A binder for this site on a bacterial PadR N-terminal domain-containing transcription regulator has to satisfy several kinds of chemistry at once. Exposed aromatic rings lie between an acidic patch and an arginine-rich stretch, so the binder must cover a greasy center while meeting opposite charges on either side.

The target sequence: MPRLTRPTALVLLALARGLRHGFDVLDATGLESGTVYPILRRLEDAGLVRSHWEPVTESRDAGRPPRRYYELTGAGAEAVREARRRHPDAVEVFAPKGAPGGTPHPA

The starting design, a 94-residue minibinder: EPPGYTEEERKRYLAMSFDEFLAWIRNDPYLRKGALSIPEEDAKALYRHAMRHLERRRGKKPRKSLAALIKKLFAQAYFGGPPEDEDEDEDEDQ

This is the structural model for those sequences.
Amino acid sequence: MPRLTRPTALVLLALARGLRHGFDVLDATGLESGTVYPILRRLEDAGLVRSHWEPVTESRDAGRPPRRYYELTGAGAEAVREARRRHPDAVEVFAPKGAPGGTPHPA
Amino acid sequence: EPPGYTEEERKRYLAMSFDEFLAWIRNDPYLRKGALSIPEEDAKALYRHAMRHLERRRGKKPRKSLAALIKKLFAQAYFGGPPEDEDEDEDEDQ
């Protein structure tokens, strides 16, 4: 199992929030691509994440090539729970608006 | 060996608007195929990433040109594959 560092927790939490594409993970976490993509690869190698091509119907509707998507495995979901426990500051990055946590929350 | 952009080039890239960035990647020989294929929302995420990257690299020598970085991102995001660009890495040393 990869080390559960703060960057690793951020990537796991981004996937747990439904972000599946690498560009969305980069945007949401603010991490460098040189950090995010090796983490995704290590998580996939460890069986915490799997990747697949988006369905052709979705890419056709969007007028683009199929995206590479990442999604959590069952072991990945366990890792997300541990990430939440170890990195409460990372949890706040992905908190829904209006959730408690010290971040300003306009209605 | 840093093959990438100069500090002057970094400043020019940082000065690009999103519209200028989008036009650039759509016309660059290495990037245009991917750039013409992706939606604006992905290009905006890429633009924000590229600008954050450039800001962080003040005073640092990048290993690759900005175009090579973006091409690697296309490969990672749409090909799920190795970090190599489509046979462009051999010239990254300068």
């Amino acid at each position: 199992m990869p080390r559960l560092t703060r960057p690793t927790a951020l990537v796991l939490l981004a996937l747990a929030r439904g972000l599946r594409h690498g560009f969305d993970v980069l945007d949401a976490t603010g991490l460098e691509s040189g950090t995010v993509y090796p983490i995704l690869r290590r998580l996939e190698d460890a069986g915490l994440v799997r990747s697949h091509w988006e369905p052709v119907t979705e890419s056709r509707d969007a007028g683009r090539p199929p995206r590479r998507y990442y999604e959590l495995t069952g072991a990945g979901a366990e890792a997300v729970r541990e990430a939440r426990r170890r990195h409460p500051d990372a949890v706040e990055v992905f908190a829904p608006k209006g959730a408690p946590g010290g971040t300003p929350h306009p209605a | 060996e840093p093959p990438g952009y100069t500090e002057e080039e970094r400043k020019r890239y940082l000065a690009m608007s999103f519209d200028e960035f989008l036009a650039w990647i759509r016309n660059d020989p290495y990037l245009r195929k991917g750039a013409l294929s992706i939606p604006e929302e992905d290009a905006k995420a890429l633009y924000r990433h590229a600008m954050r990257h450039l800001e962080r690299r003040r005073g640092k020598k990048p290993r690759k040109s900005l175009a090579a970085l973006i091409k690697k991102l296309f490969a990672q995001a749409y090909f799920g594959g190795p970090p190599e660009d489509e046979d462009e890495d051999e010239d990254e040393d300068q």

Every structure here is computed, and every verdict on binding comes from a prediction of the interface, not a measurement. A script chooses the binder mutations, and each trial is compared with the parent, the best design so far.

At the start, the binder's helix 4 presents arginines to target Asp27 and Glu32, while its helix 5 lies against target Phe23 and Tyr37.

## Trial 1: Position 79

Phe79→Ser, in helix 5, is predicted to be helpful. The phenylalanine has no consistent partner, whereas serine sits against target Trp53 and Pro66 and forms a backbone hydrogen bond with the proline. The smaller side chain may let the main chain approach. Binder Ala77 stops packing against target His21, but this design becomes the parent.

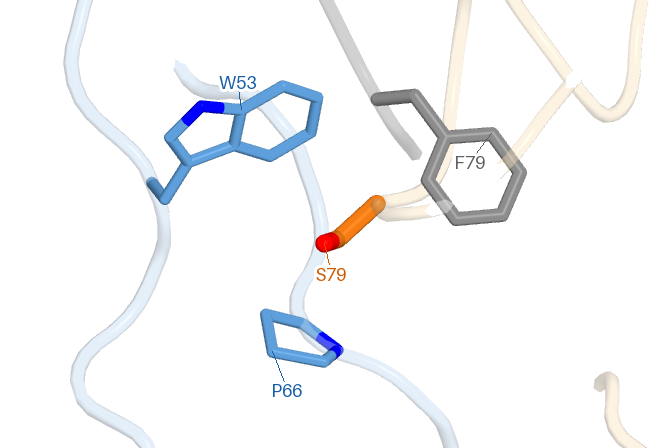
Phe79→Ser, with the old side chain gray, the new one orange, and target Trp53 and Pro66 blue. Each close-up shows one of several predicted models, with close polar atoms joined by dashes; the discussion ignores those that don't recur across predictions.

## Trial 2: Positions 56 and 93

Arg56→His/Asp93→Glu is a predicted loss. In helix 4, Arg56 forms a salt bridge with target Glu32 and a hydrogen bond to the target's Gly30 backbone. Histidine, shorter and mostly neutral, keeps neither. Position 93, in helix 6, also loses touch with target Thr5, so either mutation could contribute.

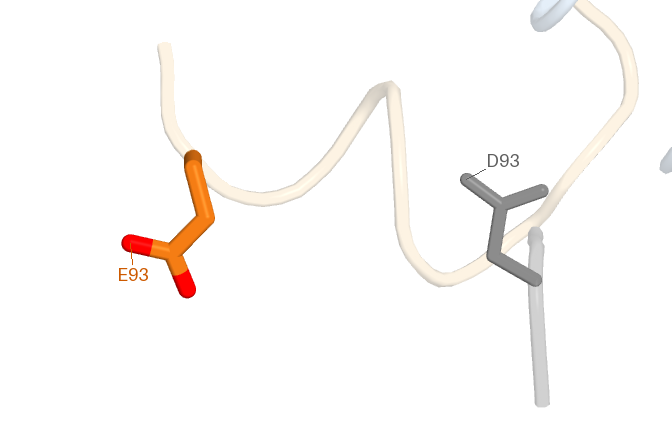
Asp93→Glu, with the old binder laid onto the new pose and no target residue close enough to draw.

## Trial 3: Four scattered sites

Ser37→Leu/Arg56→Asn/Leu73→Phe/Asp87→Asn is predicted to be very damaging. No reliable complex emerges, leaving only the old contacts to interpret. Asparagine removes the charge facing target Glu32, and a ring at helix 5 position 73 might crowd target Phe23 and Ser33.

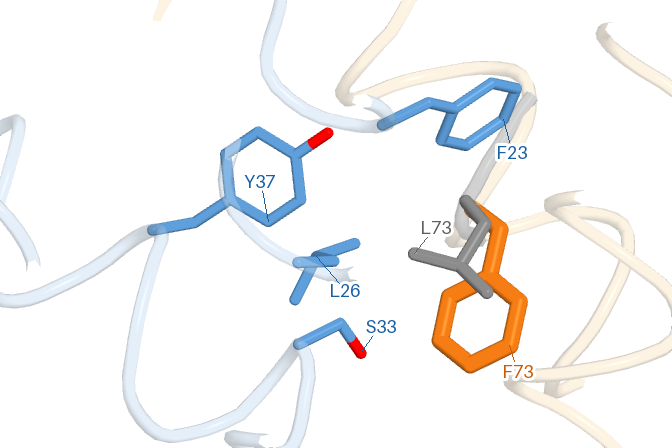
Leu73→Phe among target Phe23, Leu26, Ser33 and Tyr37.

## Trial 4: Helix 5 and beyond

With Leu22→Met/Phe74→Tyr/Ala77→Gly/Gly81→Glu, predicted binding is improved. Tyr74 now reaches target Pro65, and Glu81, in a loop, pairs its negative charge with target Arg68. Gly77 gives up alanine's backbone hydrogen bonds to target His21 and Arg68 and only grazes the surface. Position 22, in helix 2, remains outside the interface.

The binder also shifts: its Leu73 loosens, its Leu46 meets target Phe23, and its Gln76 hydrogen-bonds to target Ser33. This trial cannot divide the credit, and all four mutations enter the parent.

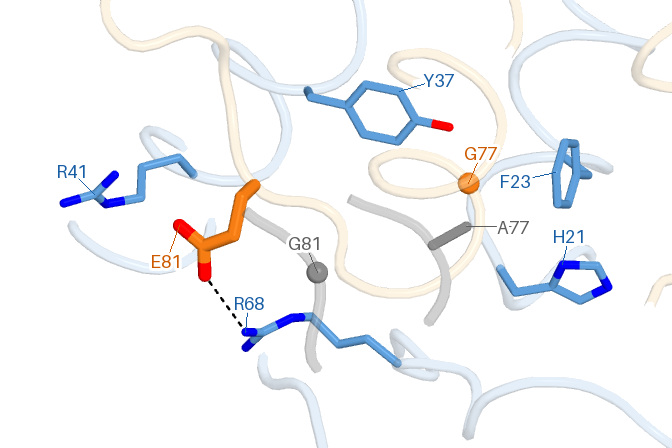
Ala77→Gly/Gly81→Glu with target His21, Phe23, Tyr37, Arg41 and Arg68.

## Trial 5: Positions 42 and 46

Asp42→Gln/Leu46→Trp is predicted to weaken binding sharply. In the parent, both helix 4 residues touch target Phe23, and Asp42 forms a salt bridge with target Arg67. The variant cannot be placed with confidence, but lost charge and added bulk are both plausible causes.

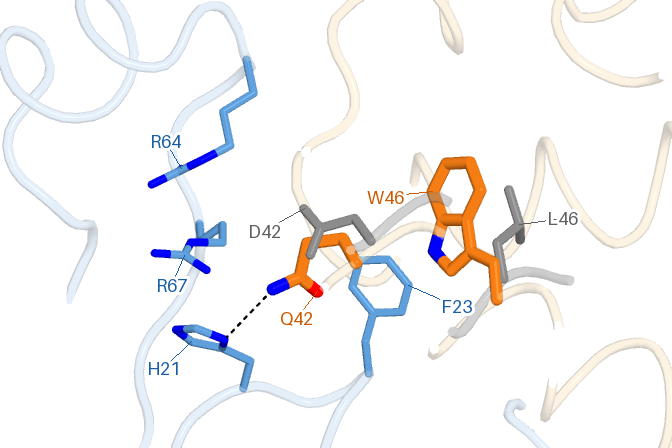
Asp42→Gln/Leu46→Trp beside target His21, Phe23, Arg64 and Arg67.

## Trial 6: Positions 42 and 56

Asp42→Glu/Arg56→Thr brings a large predicted loss, with no dependable binding geometry. Glutamate preserves the charge facing target Arg67, though its extra length may fit poorly. Threonine cannot replace the salt bridge to target Glu32, which leaves the effect of glutamate alone unknown.

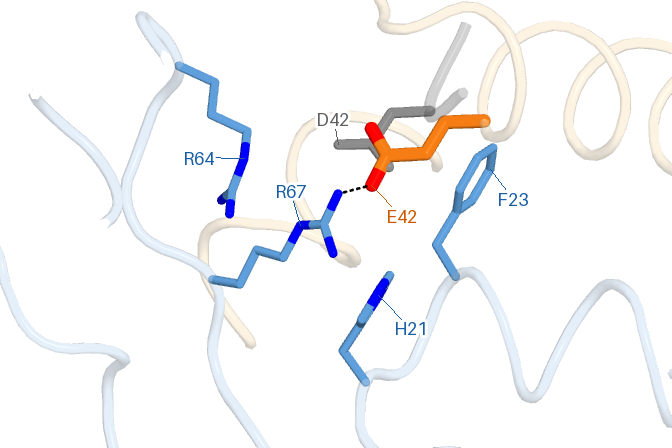
Asp42→Glu near target Phe23 and Arg67.

## Trial 7: Along helix 5

Leu73→Ala/Tyr74→Arg/Gln76→Trp/Ser79→Gln is predicted to be very harmful. Trp76 packs broadly, including against target Leu26, Val36, Tyr37 and Leu40, and hydrogen-bonds to target Tyr70 in place of Ser33. However, the binder moves, and position 74 leaves target Pro65. Binder residues 78 and 79 lose their backbone hydrogen bonds to target Arg68, while Gly77 gains one. The added packing apparently cannot pay for the other changes.

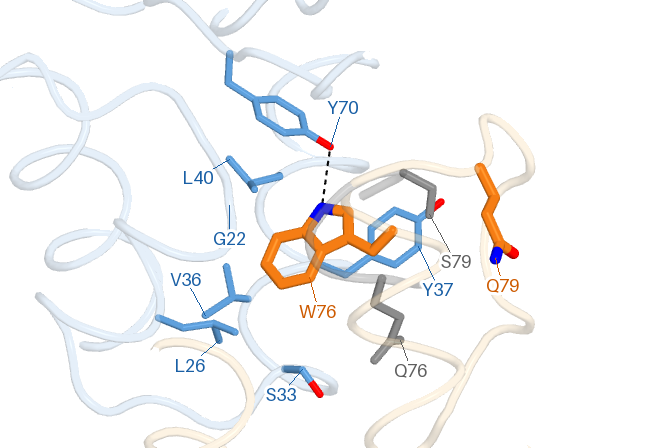
Gln76→Trp/Ser79→Gln with target residues including Leu26, Val36, Tyr37, Leu40 and Tyr70.

## Trial 8: Positions 42 and 74

For Asp42→Arg/Tyr74→Trp, predicted binding is greatly reduced. The binder's placement is uncertain, but reversing the charge beside target Arg67 probably turns attraction into repulsion. The larger ring near target Pro65 may also contribute.

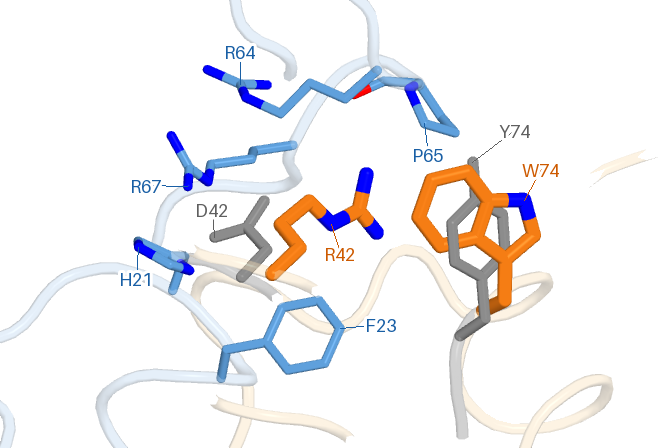
Asp42→Arg/Tyr74→Trp laid onto the parent's pose, near target Phe23, Pro65 and Arg67.

## Trial 9: Positions 77 and 87

Gly77→Thr/Asp87→Asn is predicted to weaken binding. Threonine contacts target Phe23 and hydrogen-bonds to target Tyr37 and the Arg68 backbone. Meanwhile the binder shifts, breaking the bonds from its Gln76 to target Ser33 and its Tyr78 to target Arg68. Position 87, in helix 6, has no partner in either design, so the branched side chain at 77 is the likelier cause.

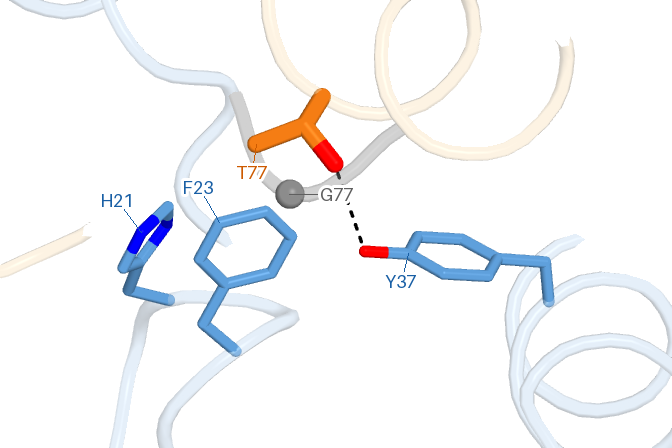
Gly77→Thr with target His21, Phe23 and Tyr37.

## Trial 10: Positions 76 and 80

Gln76→Leu/Gly80→Phe is predicted to be severely damaging and yields no trustworthy complex. Leucine cannot supply glutamine's hydrogen bond to target Ser33. Loop residue Gly80 skims target Tyr37, Arg68 and Tyr70 in the parent, where a ring may lack room.

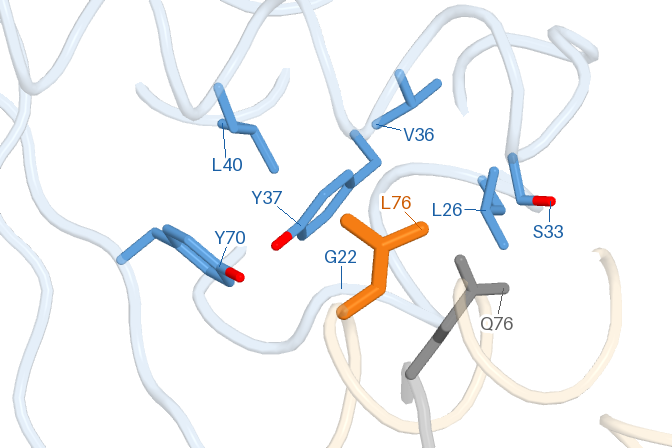
Gln76→Leu among target residues including Ser33, Tyr37 and Tyr70.

## Trial 11: From helix 4 to the tail

Arg52→His/Gly80→Tyr/Asp89→Thr/Asp91→Tyr produces a steep predicted loss. His52 abandons arginine's salt bridge with target Asp27, and Tyr91 loses aspartate's hydrogen bonds to target Glu32 and Thr35. The binder shifts, and none of the new residues finds a lasting partner. Any relief from removing Asp89's negative charge near target Glu32 seems outweighed.

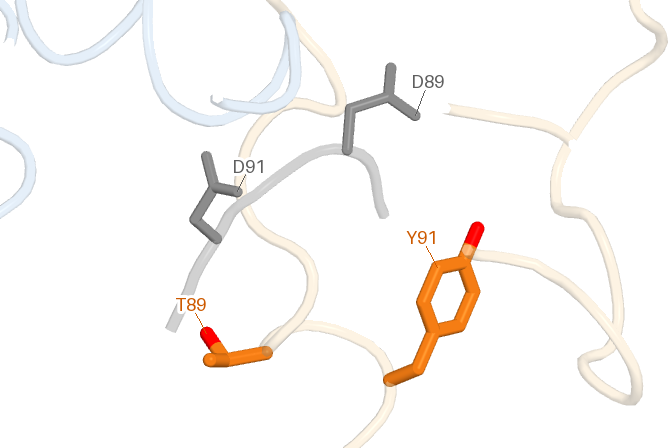
Asp89→Thr/Asp91→Tyr, with the old binder laid onto the new pose and no target residue within drawing range.

## Trial 12: Position 46

Leu46→Met is predicted to be tolerated, with about the same binding. Both hydrophobic side chains rest against target Phe23, and their similar size may explain the tie. The parent keeps leucine.

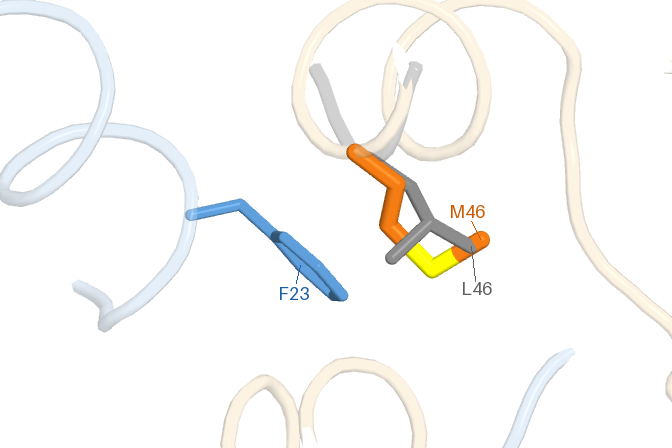
Leu46→Met beside target Phe23.

## Trial 13: Positions 62 and 68

Pro62→Ala/Ala68→Glu is predicted to be advantageous. Neither the binder's loop position 62 nor its helix 5 position 68 engages the target before or after, so contacts do not explain the gain. Both mutations join the parent.

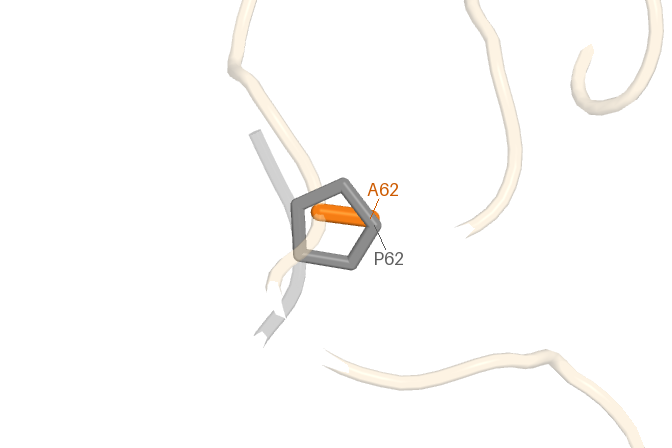
Pro62→Ala, with no target residue near enough to show.

## Trial 14: Position 46 in the new parent

Leu46→Met is now predicted to be harmful. Methionine still touches target Phe23, but target Arg68 loses its hydrogen bond with binder Ser79 and its salt bridge with binder Glu81. A conservative mutation can apparently have distant effects that depend on the parent. Leucine stays.

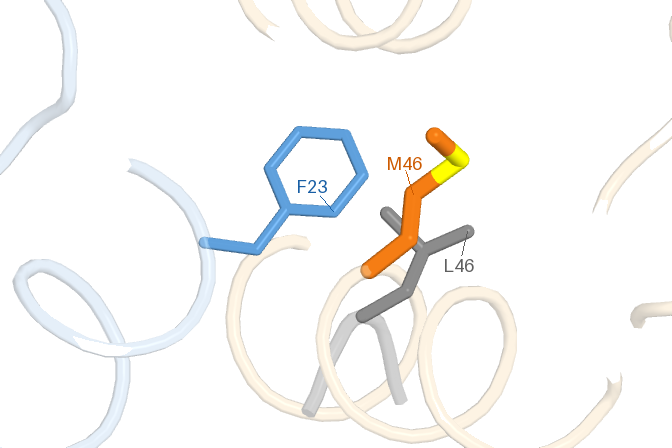
Leu46→Met in the new parent, with target Phe23.

## Trial 15: Position 64

After Lys64→Arg, predicted binding is essentially unchanged. This binder loop position keeps its charge and remains clear of the target. A salt bridge appears between binder Glu41 and target Arg67 without evident benefit, and the parent retains lysine.

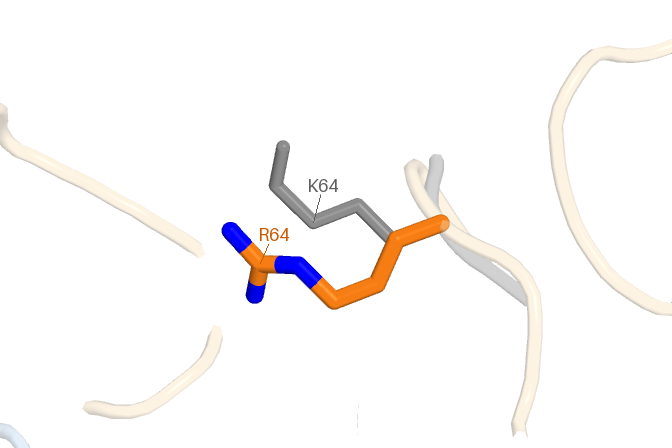
Lys64→Arg, with no target residue close enough to appear.

## Trial 16: Position 77

Gly77→Ala, a return to the starting residue, is predicted to weaken binding greatly. Alanine regains its packing against target Phe23 and its backbone bond with target Arg68. In exchange, binder Tyr78 and Ser79 lose their hydrogen bonds to that arginine, and Glu81 loses its salt bridge. This single mutation isolates the value of glycine: even a methyl group seems enough to disturb its neighbors.

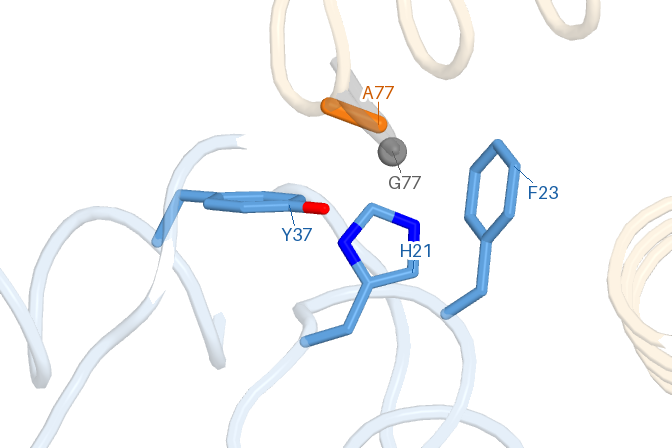
Gly77→Ala near target His21, Phe23 and Tyr37.

## Trial 17: Positions 56, 80, 88 and 92

Arg56→Met/Gly80→Ala/Glu88→Gln/Glu92→Lys is a large predicted loss. Met56 still touches target Glu32 but lacks arginine's salt bridge and hydrogen bond. The binder shifts, its Ala80 sits clear of the target, and its Tyr74 and Gln76 lose their respective links to target Pro65 and Ser33. The two helix 6 positions have no partners either way, making 56 and 80 the stronger suspects.

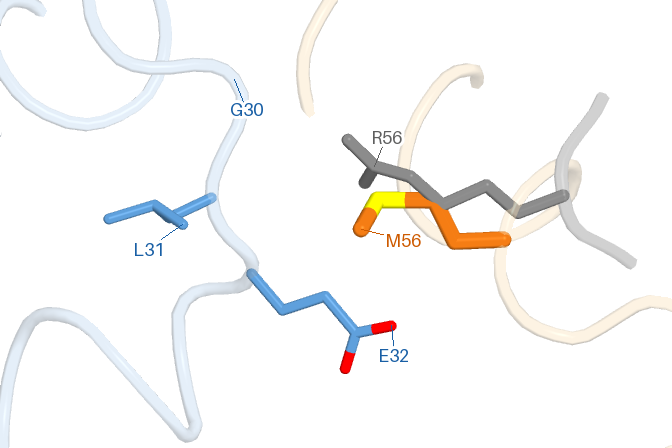
Arg56→Met with target Gly30, Leu31 and Glu32.

## What this target wants

The best design comes from trial 13, and its predicted binding is greatly improved over the start, with a confidently modelled interface. It carries Leu22→Met/Pro62→Ala/Ala68→Glu/Phe74→Tyr/Ala77→Gly/Phe79→Ser/Gly81→Glu.

Its sequence: EPPGYTEEERKRYLAMSFDEFMAWIRNDPYLRKGALSIPEEDAKALYRHAMRHLERRRGKKARKSLAELIKKLYAQGYSGEPPEDEDEDEDEDQ

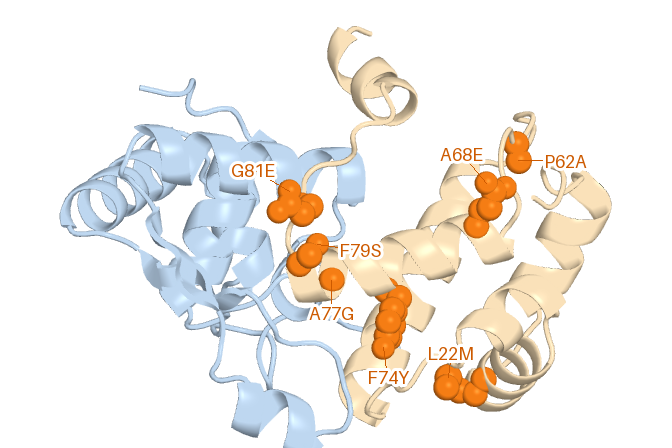
The final complex, with the target pale blue, the binder pale orange, and side chains that differ from the start as orange spheres.

The predictions favor complementary charges on both flanks. Binder Arg48 and Arg52 meet target Asp27, while binder Arg56, supported by His53, holds target Glu32. Opposite them, binder Asp42 and Glu81 pair with target Arg67 and Arg68.

In the center, the favored design covers target Phe23 with Ala45, Leu46 and Tyr78. Binder Tyr74 rests on target Pro65, polar Gln76 bonds to target Ser33, and binder Pro82 and Pro83 lie over target Pro38. The clearest single-mutation evidence favors small residues in helix 5: serine over phenylalanine at 79, and glycine at 77, which appears to let the backbone of residues 78 and 79 bond to target Arg68.

The predictions disfavor a side chain at 77. Every variant that replaces binder Asp42, Arg56, Gln76 or Gly80 also fares worse, though always alongside other mutations. Extra packing at one position looks like a poor trade when it costs the surrounding hydrogen bonds and salt bridges.